# Side-chain replacements in a minibinder directed at a Rhodobacterales acetolactate synthase

The target is a Rhodobacterales acetolactate synthase, or possibly one domain of it: MIYKTLAPITLALVATAATAQEVIVPSGIDVQLYDVILEPATQTARFRFHAPDIGGENGVSFAQAVPDIQYLCDEIVVPGLAENGWMGGDVVISLSANKVAFGVAHPETIQYFQPFSIQAGACMWEDF

The starting design is a 70-residue minibinder: PPPPFSREESRERYRIVREIMRPFMRAFLERLEAKNRSGRISRREVREAYEEQRMRMMEALNDVFIELGL

A model of the two together, with the target as the first chain:
């Protein structure tokens, strides 16, 4: 069975992949991708990250997290979309103190959102 | 996982976002123009004002995304 023959290679690759996929954002907080939502009709990709250390009195503020979100978009999300052949032009990045379901308002959870357009391989925040 | 928004749902949500955000930008530009007409603002101060306004817009947009469940 394919899954059985991959066990030792998977362990080595998981260790290497975990090391290679380790992300250091500018603020130094832990972030973990927990959901990806692709909307082909609008060419929008939503990348939802769990970041337990945002908000509150001692946590990272929205303003402090803006560079983190920009970094995630430019360095993780855009390359990941390109590797999977996704040609969409828009990205929404979220950081959430707790994992929450998409499509329902969660005003009780601290969340930081940034919408971007992808231009020349970089995420651009648009003025309104 | 919940399904993605349809094209129609996405258009309506972004229309609402634009309608909420447009007054913030309009008010900023009016204030900046008034200061510029008086000759009381330097190019550096204009650049700093735009950067500050961008952060305010990001914060307001964040609140809109949370309210709409986007």
């Amino acid at each position: 069975m394919i899954y059985k023959t991959l066990a030792p290679i998977t362990l080595a690759l998981v260790a290497t992949a975990a090391t290679a996929q380790e992300v250091i954002v500018p603020s130094g907080i832990d972030v973990q991708l927990y959901d990806v939502i692709l909307e082909p009709a609008t060419q929008t990709a939503r990348f939802r990250f769990h970041a337990p250390d945002i908000g509150g009195e001692n946590g990272v503020s929205f303003a402090q997290a803006v560079p983190d979100i920009q970094y995630l978009c430019d360095e993780i999300v855009v390359p990941g979309l390109a590797e999977n052949g996704w040609m969409g032009g828009d990205v929404v990045i979220s950081l959430s103190a707790n994992k929450v379901a998409f499509g329902v308002a969660h005003p009780e959870t601290i969340q930081y959102f940034q919408p971007f357009s992808i231009q020349a391989g970089a995420c651009m925040w648009e003025d309104f | 996982p919940p399904p993605p928004f349809s094209r129609e749902e996405s258009r309506e949500r972004y229309r609402i976002v634009r309608e909420i955000m447009r007054p913030f930008m309009r008010a900023f530009l009016e204030r900046l123009e008034a200061k510029n007409r008086s000759g009381r603002i330097s190019r550096r101060e204009v650049r700093e004002a735009y950067e500050e306004q961008r952060m305010r817009m990001m914060e307001a947009l964040n609140d809109v995304f949370i309210e709409l469940g986007l």

The site combines target strands (Glu39, Arg46, Val92, Gln111 to Pro115), a helical patch (Phe62, Ala63, Val66), a loop running from Phe102 to Pro107, and the tail from Trp125 to Phe128. The binder meets it with two helices and its terminal loops.

All structures and binding outcomes here are computational estimates, and none has been measured. Each design makes one replacement in the running best, initially the starting design, and only a predicted improvement is carried forward.

## 1. M58Y

Binder Met58, in the second helix, rests against target Phe62, Val66 and Trp125. Modelling places M58Y level with the running best. Tyrosine gives up target Val66 but reaches Gln114, Pro115 and Phe128 and hydrogen-bonds to the Glu126 backbone. The position apparently accommodates a large ring without profiting from it.

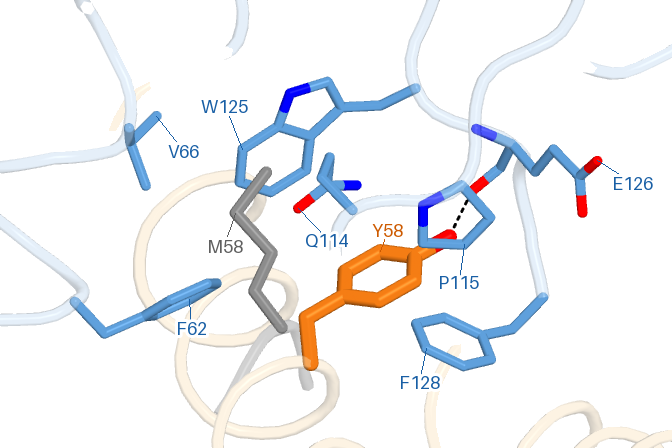
M58Y near target Phe62, Val66, Pro115 and Trp125, with the old side chain gray, the new one orange and target residues blue. The close-ups each come from a single predicted structure, whose polar contacts are dashed; the text goes by what most predictions agree on, which may be fewer bonds.

## 2. R54Q

Binder Arg54, also in the second helix, lies against target Trp125. Put simply, R54Q is predicted to make the binder hold less tightly. No reliable bound arrangement emerges. Glutamine is shorter and uncharged, so it may be a poorer partner for the tryptophan ring and the acidic tail around it.

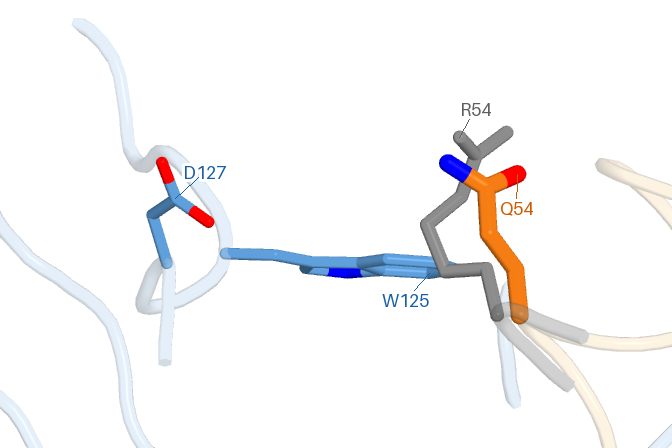
R54Q beside target Trp125 and Asp127.

## 3. M21N

Binder Met21, in the first helix, touches target Phe128. If M21N is introduced, binding is expected to stay about the same. Asparagine still meets that ring, which suggests that this contact does not require a long hydrophobic side chain.

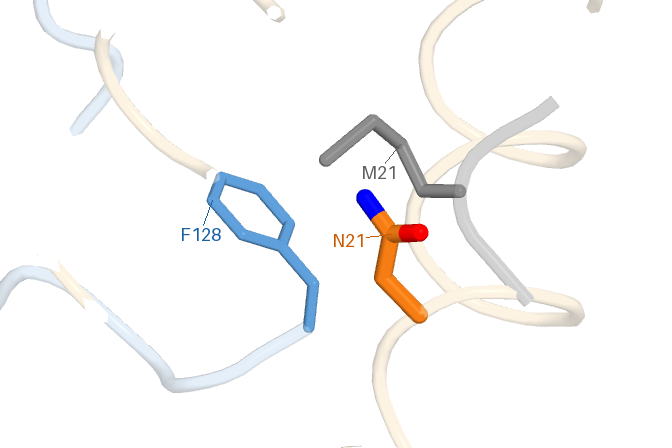
M21N beside target Phe128.

## 4. L61A

Binder Leu61, in the second helix, contacts target Pro115 and Phe128. Judged against the running best, L61A confers no appreciable change in predicted binding. Alanine keeps only the Phe128 contact, while binder Tyr14 now reaches target Pro115, perhaps compensating for the lost bulk.

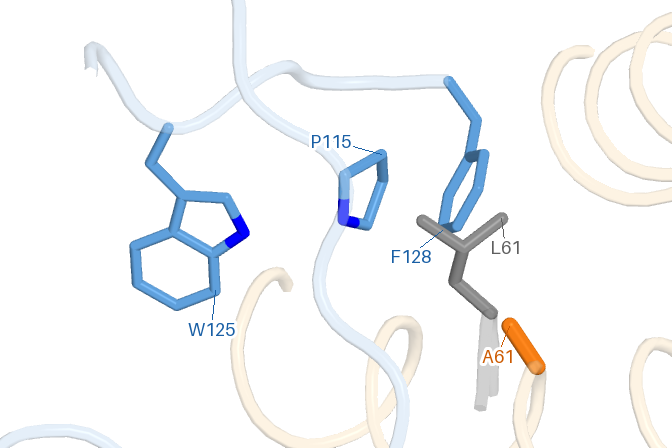
L61A with target Pro115, Trp125 and Phe128.

## 5. R54A

This design trims binder Arg54, the neighbor of target Trp125, to a methyl group. The computed effect of R54A on binding is detrimental, and the complex cannot be modelled with confidence. Together with the glutamine result, this suggests that arginine's reach, its charge or both matter here.

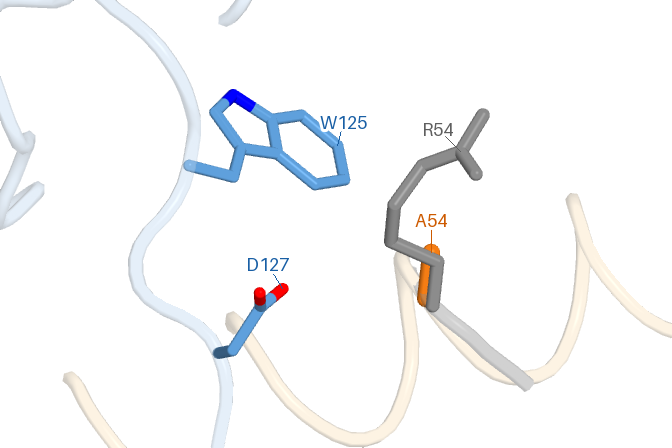
R54A beside target Trp125 and Asp127.

## 6. G69N

Binder Gly69, in the C-terminal loop, forms a backbone hydrogen bond with target Gly103. Following G69N, predicted binding is essentially unaltered. The bond gives way to contacts with target Gly103 and Val104, apparently an even exchange.

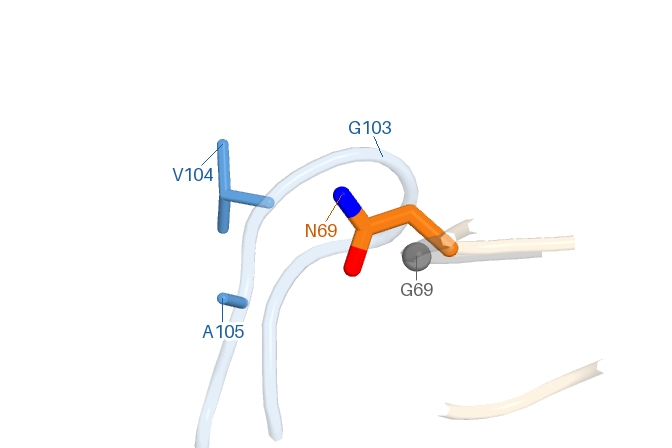
G69N beside target Gly103, Val104 and Ala105.

## 7. M58Q

Glutamine replaces binder Met58 where it meets target Phe62, Val66 and Trp125. Modelling places M58Q below the running best, with no dependable bound structure. Since tyrosine is tolerated and glutamine is close to methionine in size, the likely problem is a polar amide among hydrophobic neighbors.

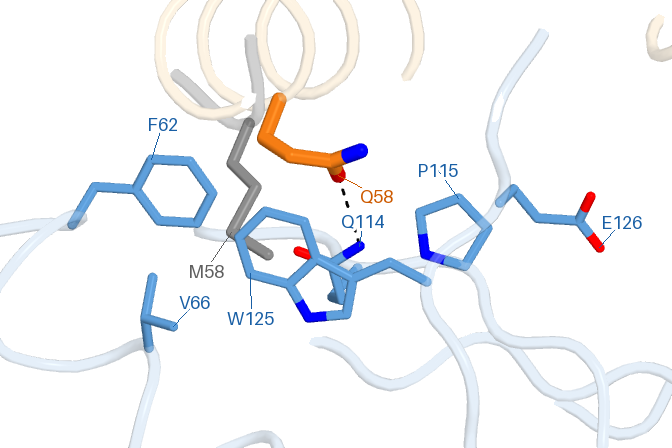
M58Q near target Phe62, Val66, Pro115 and Trp125.

## 8. N62F

Binder Asn62, in the second helix, touches target Phe62 and Tyr112 and hydrogen-bonds to the backbone of Gln111 and Phe113. Put simply, N62F is predicted to loosen binding greatly. The model finds no convincing placement for the binder. A phenyl ring cannot make those hydrogen bonds and may also crowd the strand.

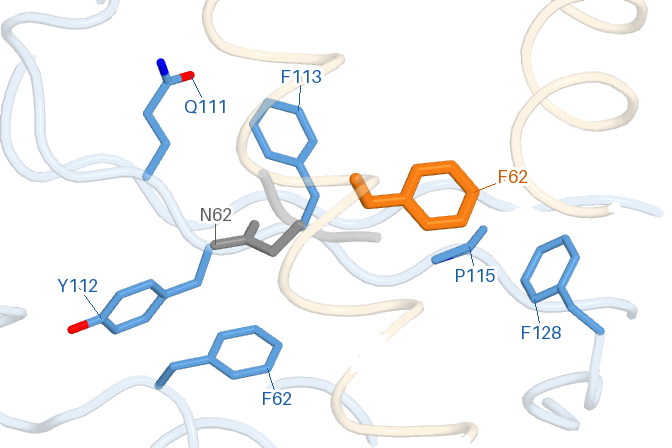
N62F laid onto the earlier design's pose, near target Phe62, Gln111, Tyr112 and Phe113.

## 9. R11H

Binder Arg11, in the first helix, has no persistent target contact. If R11H is introduced, binding is expected to improve, so this design becomes the running best. Histidine hydrogen-bonds to target Glu39 and Arg46 and touches Thr42. Binder Arg18 and Arg22 also gain salt bridges to target Glu126, and binder Tyr14 meets target Pro115. A compact ring able to donate and accept hydrogen bonds plausibly suits these mixed charges better than arginine does.

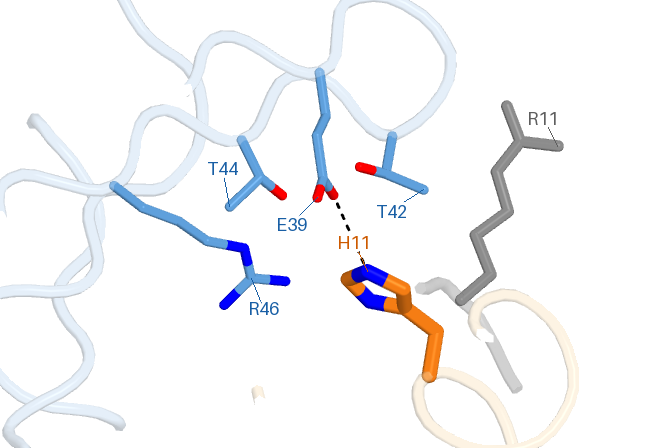
R11H near target Glu39, Thr42 and Arg46, with the old binder laid onto the new pose.

## 10. F24E

Binder Phe24, in the first helix, makes no regular contact with the target. Judged against the running best, F24E leaves predicted binding about the same. Glutamate likewise stays clear of the target, which probably explains why so different a side chain is tolerated.

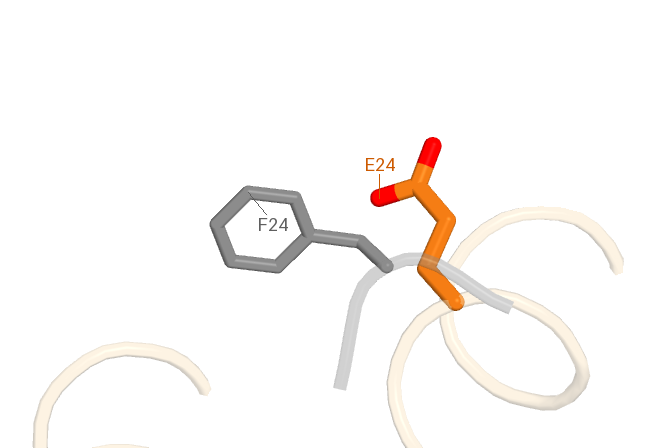
F24E, with no target residue close enough to be drawn.

## 11. R7Y

In the running best, binder Arg7 of the first helix forms a salt bridge with target Glu39 and touches Phe102. The computed effect of R7Y is neutral. Tyrosine keeps both partners and hydrogen-bonds to target Glu39 and Arg46, apparently making up for the lost ion pair.

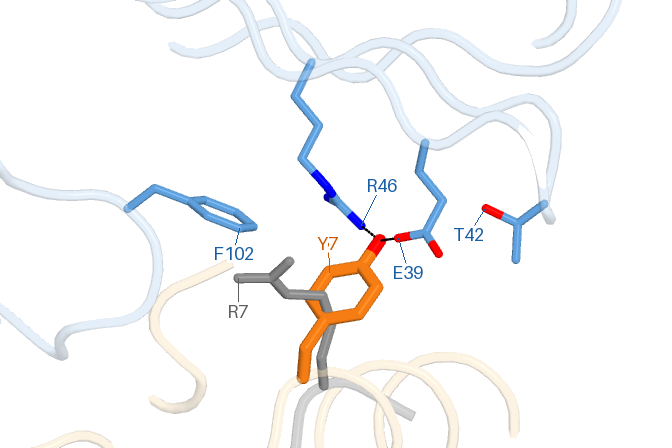
R7Y with target Glu39, Arg46 and Phe102.

## 12. G69L

Leucine replaces binder Gly69, whose backbone bonds to target Gly103. Following G69L, predicted binding is reduced. Leucine only grazes target Arg46 and Phe102, and binder Phe65 loses target Val92. Asparagine also forfeits the backbone bond but stays against the loop, so leucine's cost may lie in bulk that finds no compensating fit.

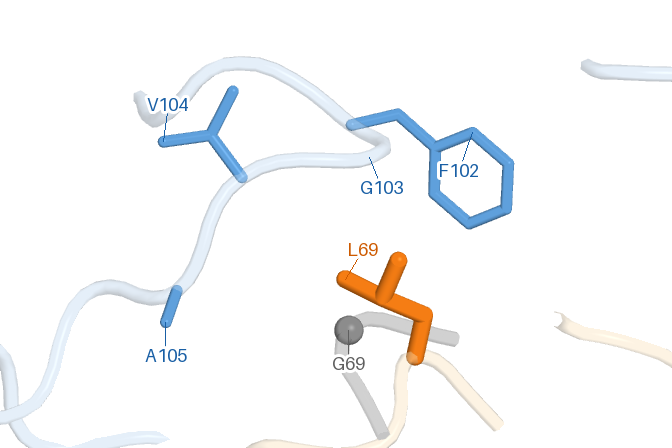
G69L beside the target loop from Phe102 to Ala105.

## 13. N62I

Isoleucine replaces binder Asn62, which bonds to the target backbone at Gln111 and Phe113 amid Phe62, Tyr112 and Phe113 packing contacts. Modelling places N62I far below the running best, without a trustworthy complex. Isoleucine is much smaller than phenylalanine, so the missing amide is a likelier common cause than size alone.

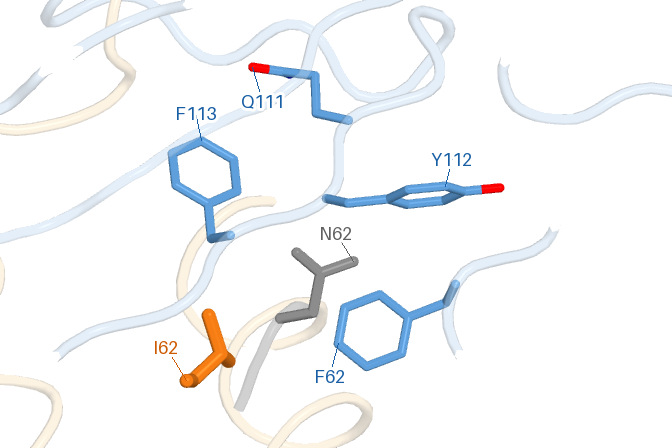
N62I laid onto the earlier design's pose, near target Phe62, Gln111, Tyr112 and Phe113.

## 14. N62Y

Here tyrosine takes the place of binder Asn62 against the target's Gln111 to Phe113 strand. Put simply, N62Y is predicted to make the binder hold far less tightly. Again no reliable arrangement is found. A hydroxyl at the far end of a ring presumably cannot reproduce the amide's short-reach bonds to the backbone.

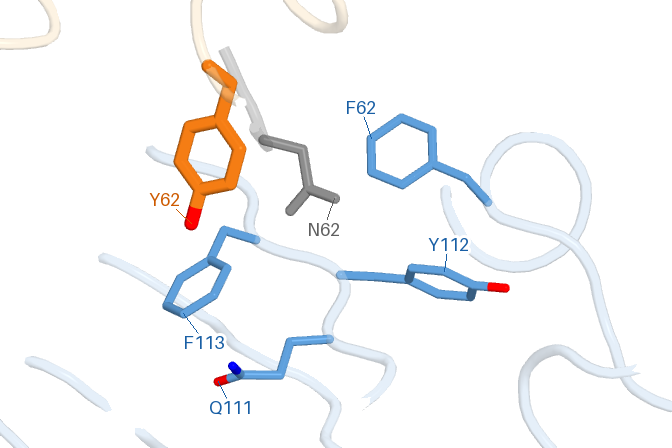
N62Y laid onto the earlier design's pose, near target Phe62, Gln111, Tyr112 and Phe113.

## 15. Y14M

Binder Tyr14, in the first helix, rests on target Pro115. If Y14M is introduced, binding is expected to weaken. Methionine finds no lasting partner, and the salt bridges from binder Arg7 to target Glu39 and from binder Arg18 to target Glu126 disappear. Tyrosine may help to seat the whole helix.

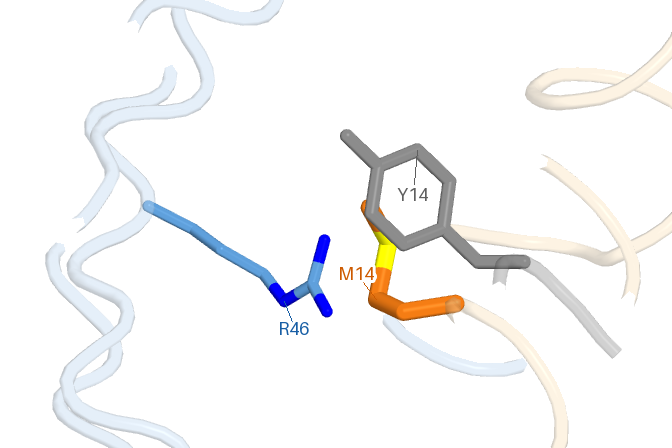
Y14M near target Arg46, with the old binder laid onto the new pose.

## 16. F65L

Binder Phe65, in the second helix, lies against target Val92, Phe113 and Pro115. Judged against the running best, F65L confers diminished predicted binding. Leucine retains only Phe113, and binder Gly69 loses its bond to target Gly103. The broader ring seems necessary to span this hydrophobic patch.

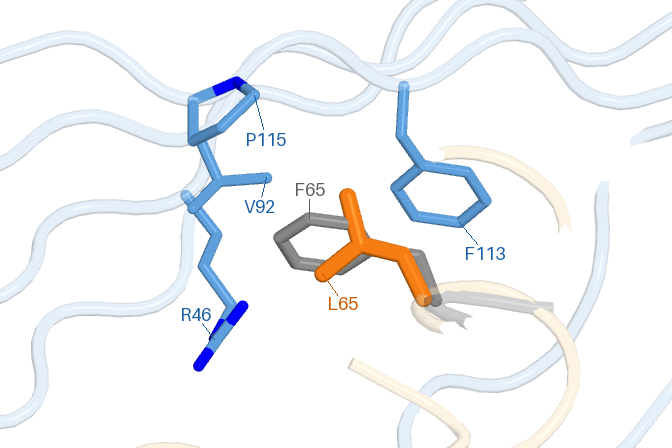
F65L with target Arg46, Val92, Phe113 and Pro115.

## 17. E12R

Binder Glu12, in the first helix, has no consistent target contact. The computed effect of E12R is strongly favorable, and this design becomes the running best. Arginine has no consistent contact either, so direct interactions do not explain the gain. Binder Arg18 acquires hydrogen bonds to the backbone of target Glu126 and Asp127, while binder His11 loses target Thr42 and binder Gly69 loses its backbone bond. The charge reversal may favor the acidic target at a distance, or alter how the helix settles.

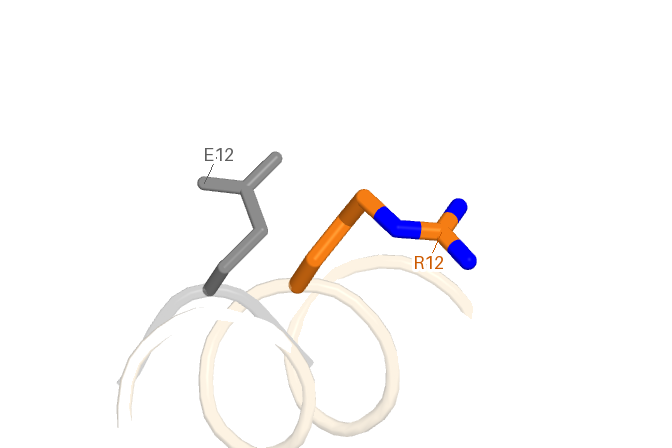
E12R, with no target residue close enough to be drawn.

## 18. Y14F

This design removes only the hydroxyl of binder Tyr14, whose side chain contacts target Pro115. Following Y14F, predicted binding is reduced. The ring still meets Pro115, but binder Arg18 loses its bond to the target Asp127 backbone. Both replacements at this position lack the hydroxyl, suggesting that it matters, though the contacts do not show how.

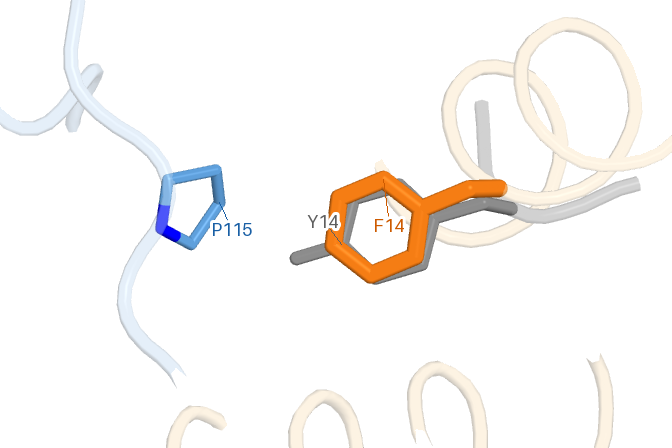
Y14F beside target Pro115.

## 19. P3L

Binder Pro3, in the N-terminal loop, touches target Gly103. Modelling places P3L above the running best, and it is carried forward. Leucine extends the contact to target Val104 and Ala105, probably because its longer side chain covers more of this nonpolar loop.

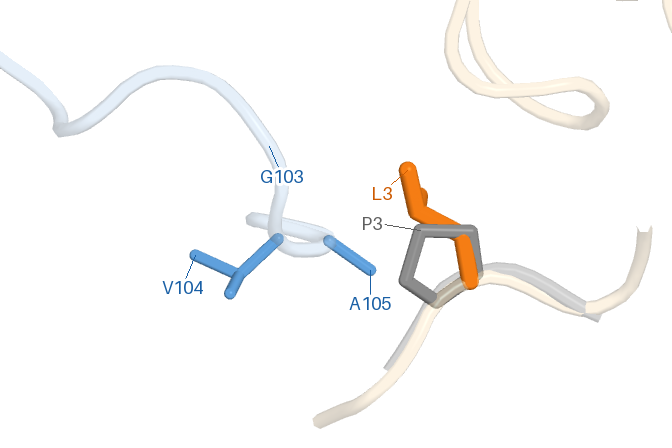
P3L beside target Gly103, Val104 and Ala105.

## The resulting design and what the predictions favor

The best design overall combines R11H, E12R and P3L: PPLPFSREESHRRYRIVREIMRPFMRAFLERLEAKNRSGRISRREVREAYEEQRMRMMEALNDVFIELGL

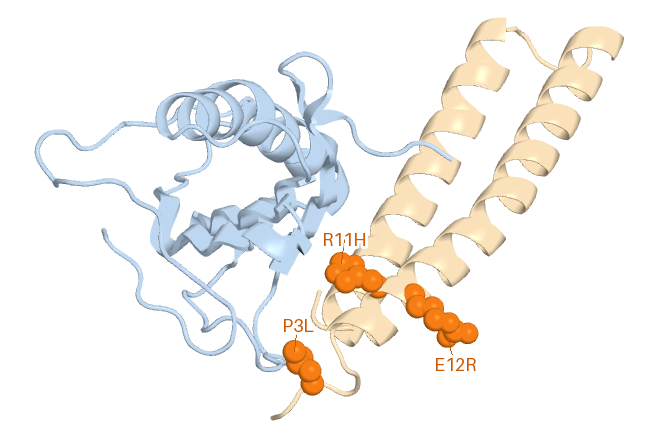
The final complex, with the target pale blue, the binder pale orange and side chains that differ from the start as orange spheres.

Its interface is modelled with confidence, and its predicted binding is far better than that of the starting design.

On the binder's second helix, the predictions favor preserving Asn62, whose amide bonds to the target backbone at Gln111 and Phe113. They also favor a broad ring at binder position 65, over target Val92, Phe113 and Pro115, and methionine or tyrosine at 58, near target Phe62 and Trp125. Arginine is preferred at binder position 54, where it finally pairs with target Asp127.

On the first helix, they favor positive charge: binder Arg15, Arg18 and Arg22 all pair with target Glu126, and arginine at 12 appears to help indirectly. Histidine at 11 and tyrosine at 14 are also preferred, although neither keeps a steady contact in the final model. Leucine at binder position 3 suits the target's Gly103 to Ala105 loop.

Binder positions 7, 21, 24 and 61 tolerate the replacements tried. The predictions argue most strongly against bulky or hydrophobic side chains at binder position 62, and also against shortening Arg54, replacing Tyr14, placing glutamine at 58, or using leucine at 65 or 69.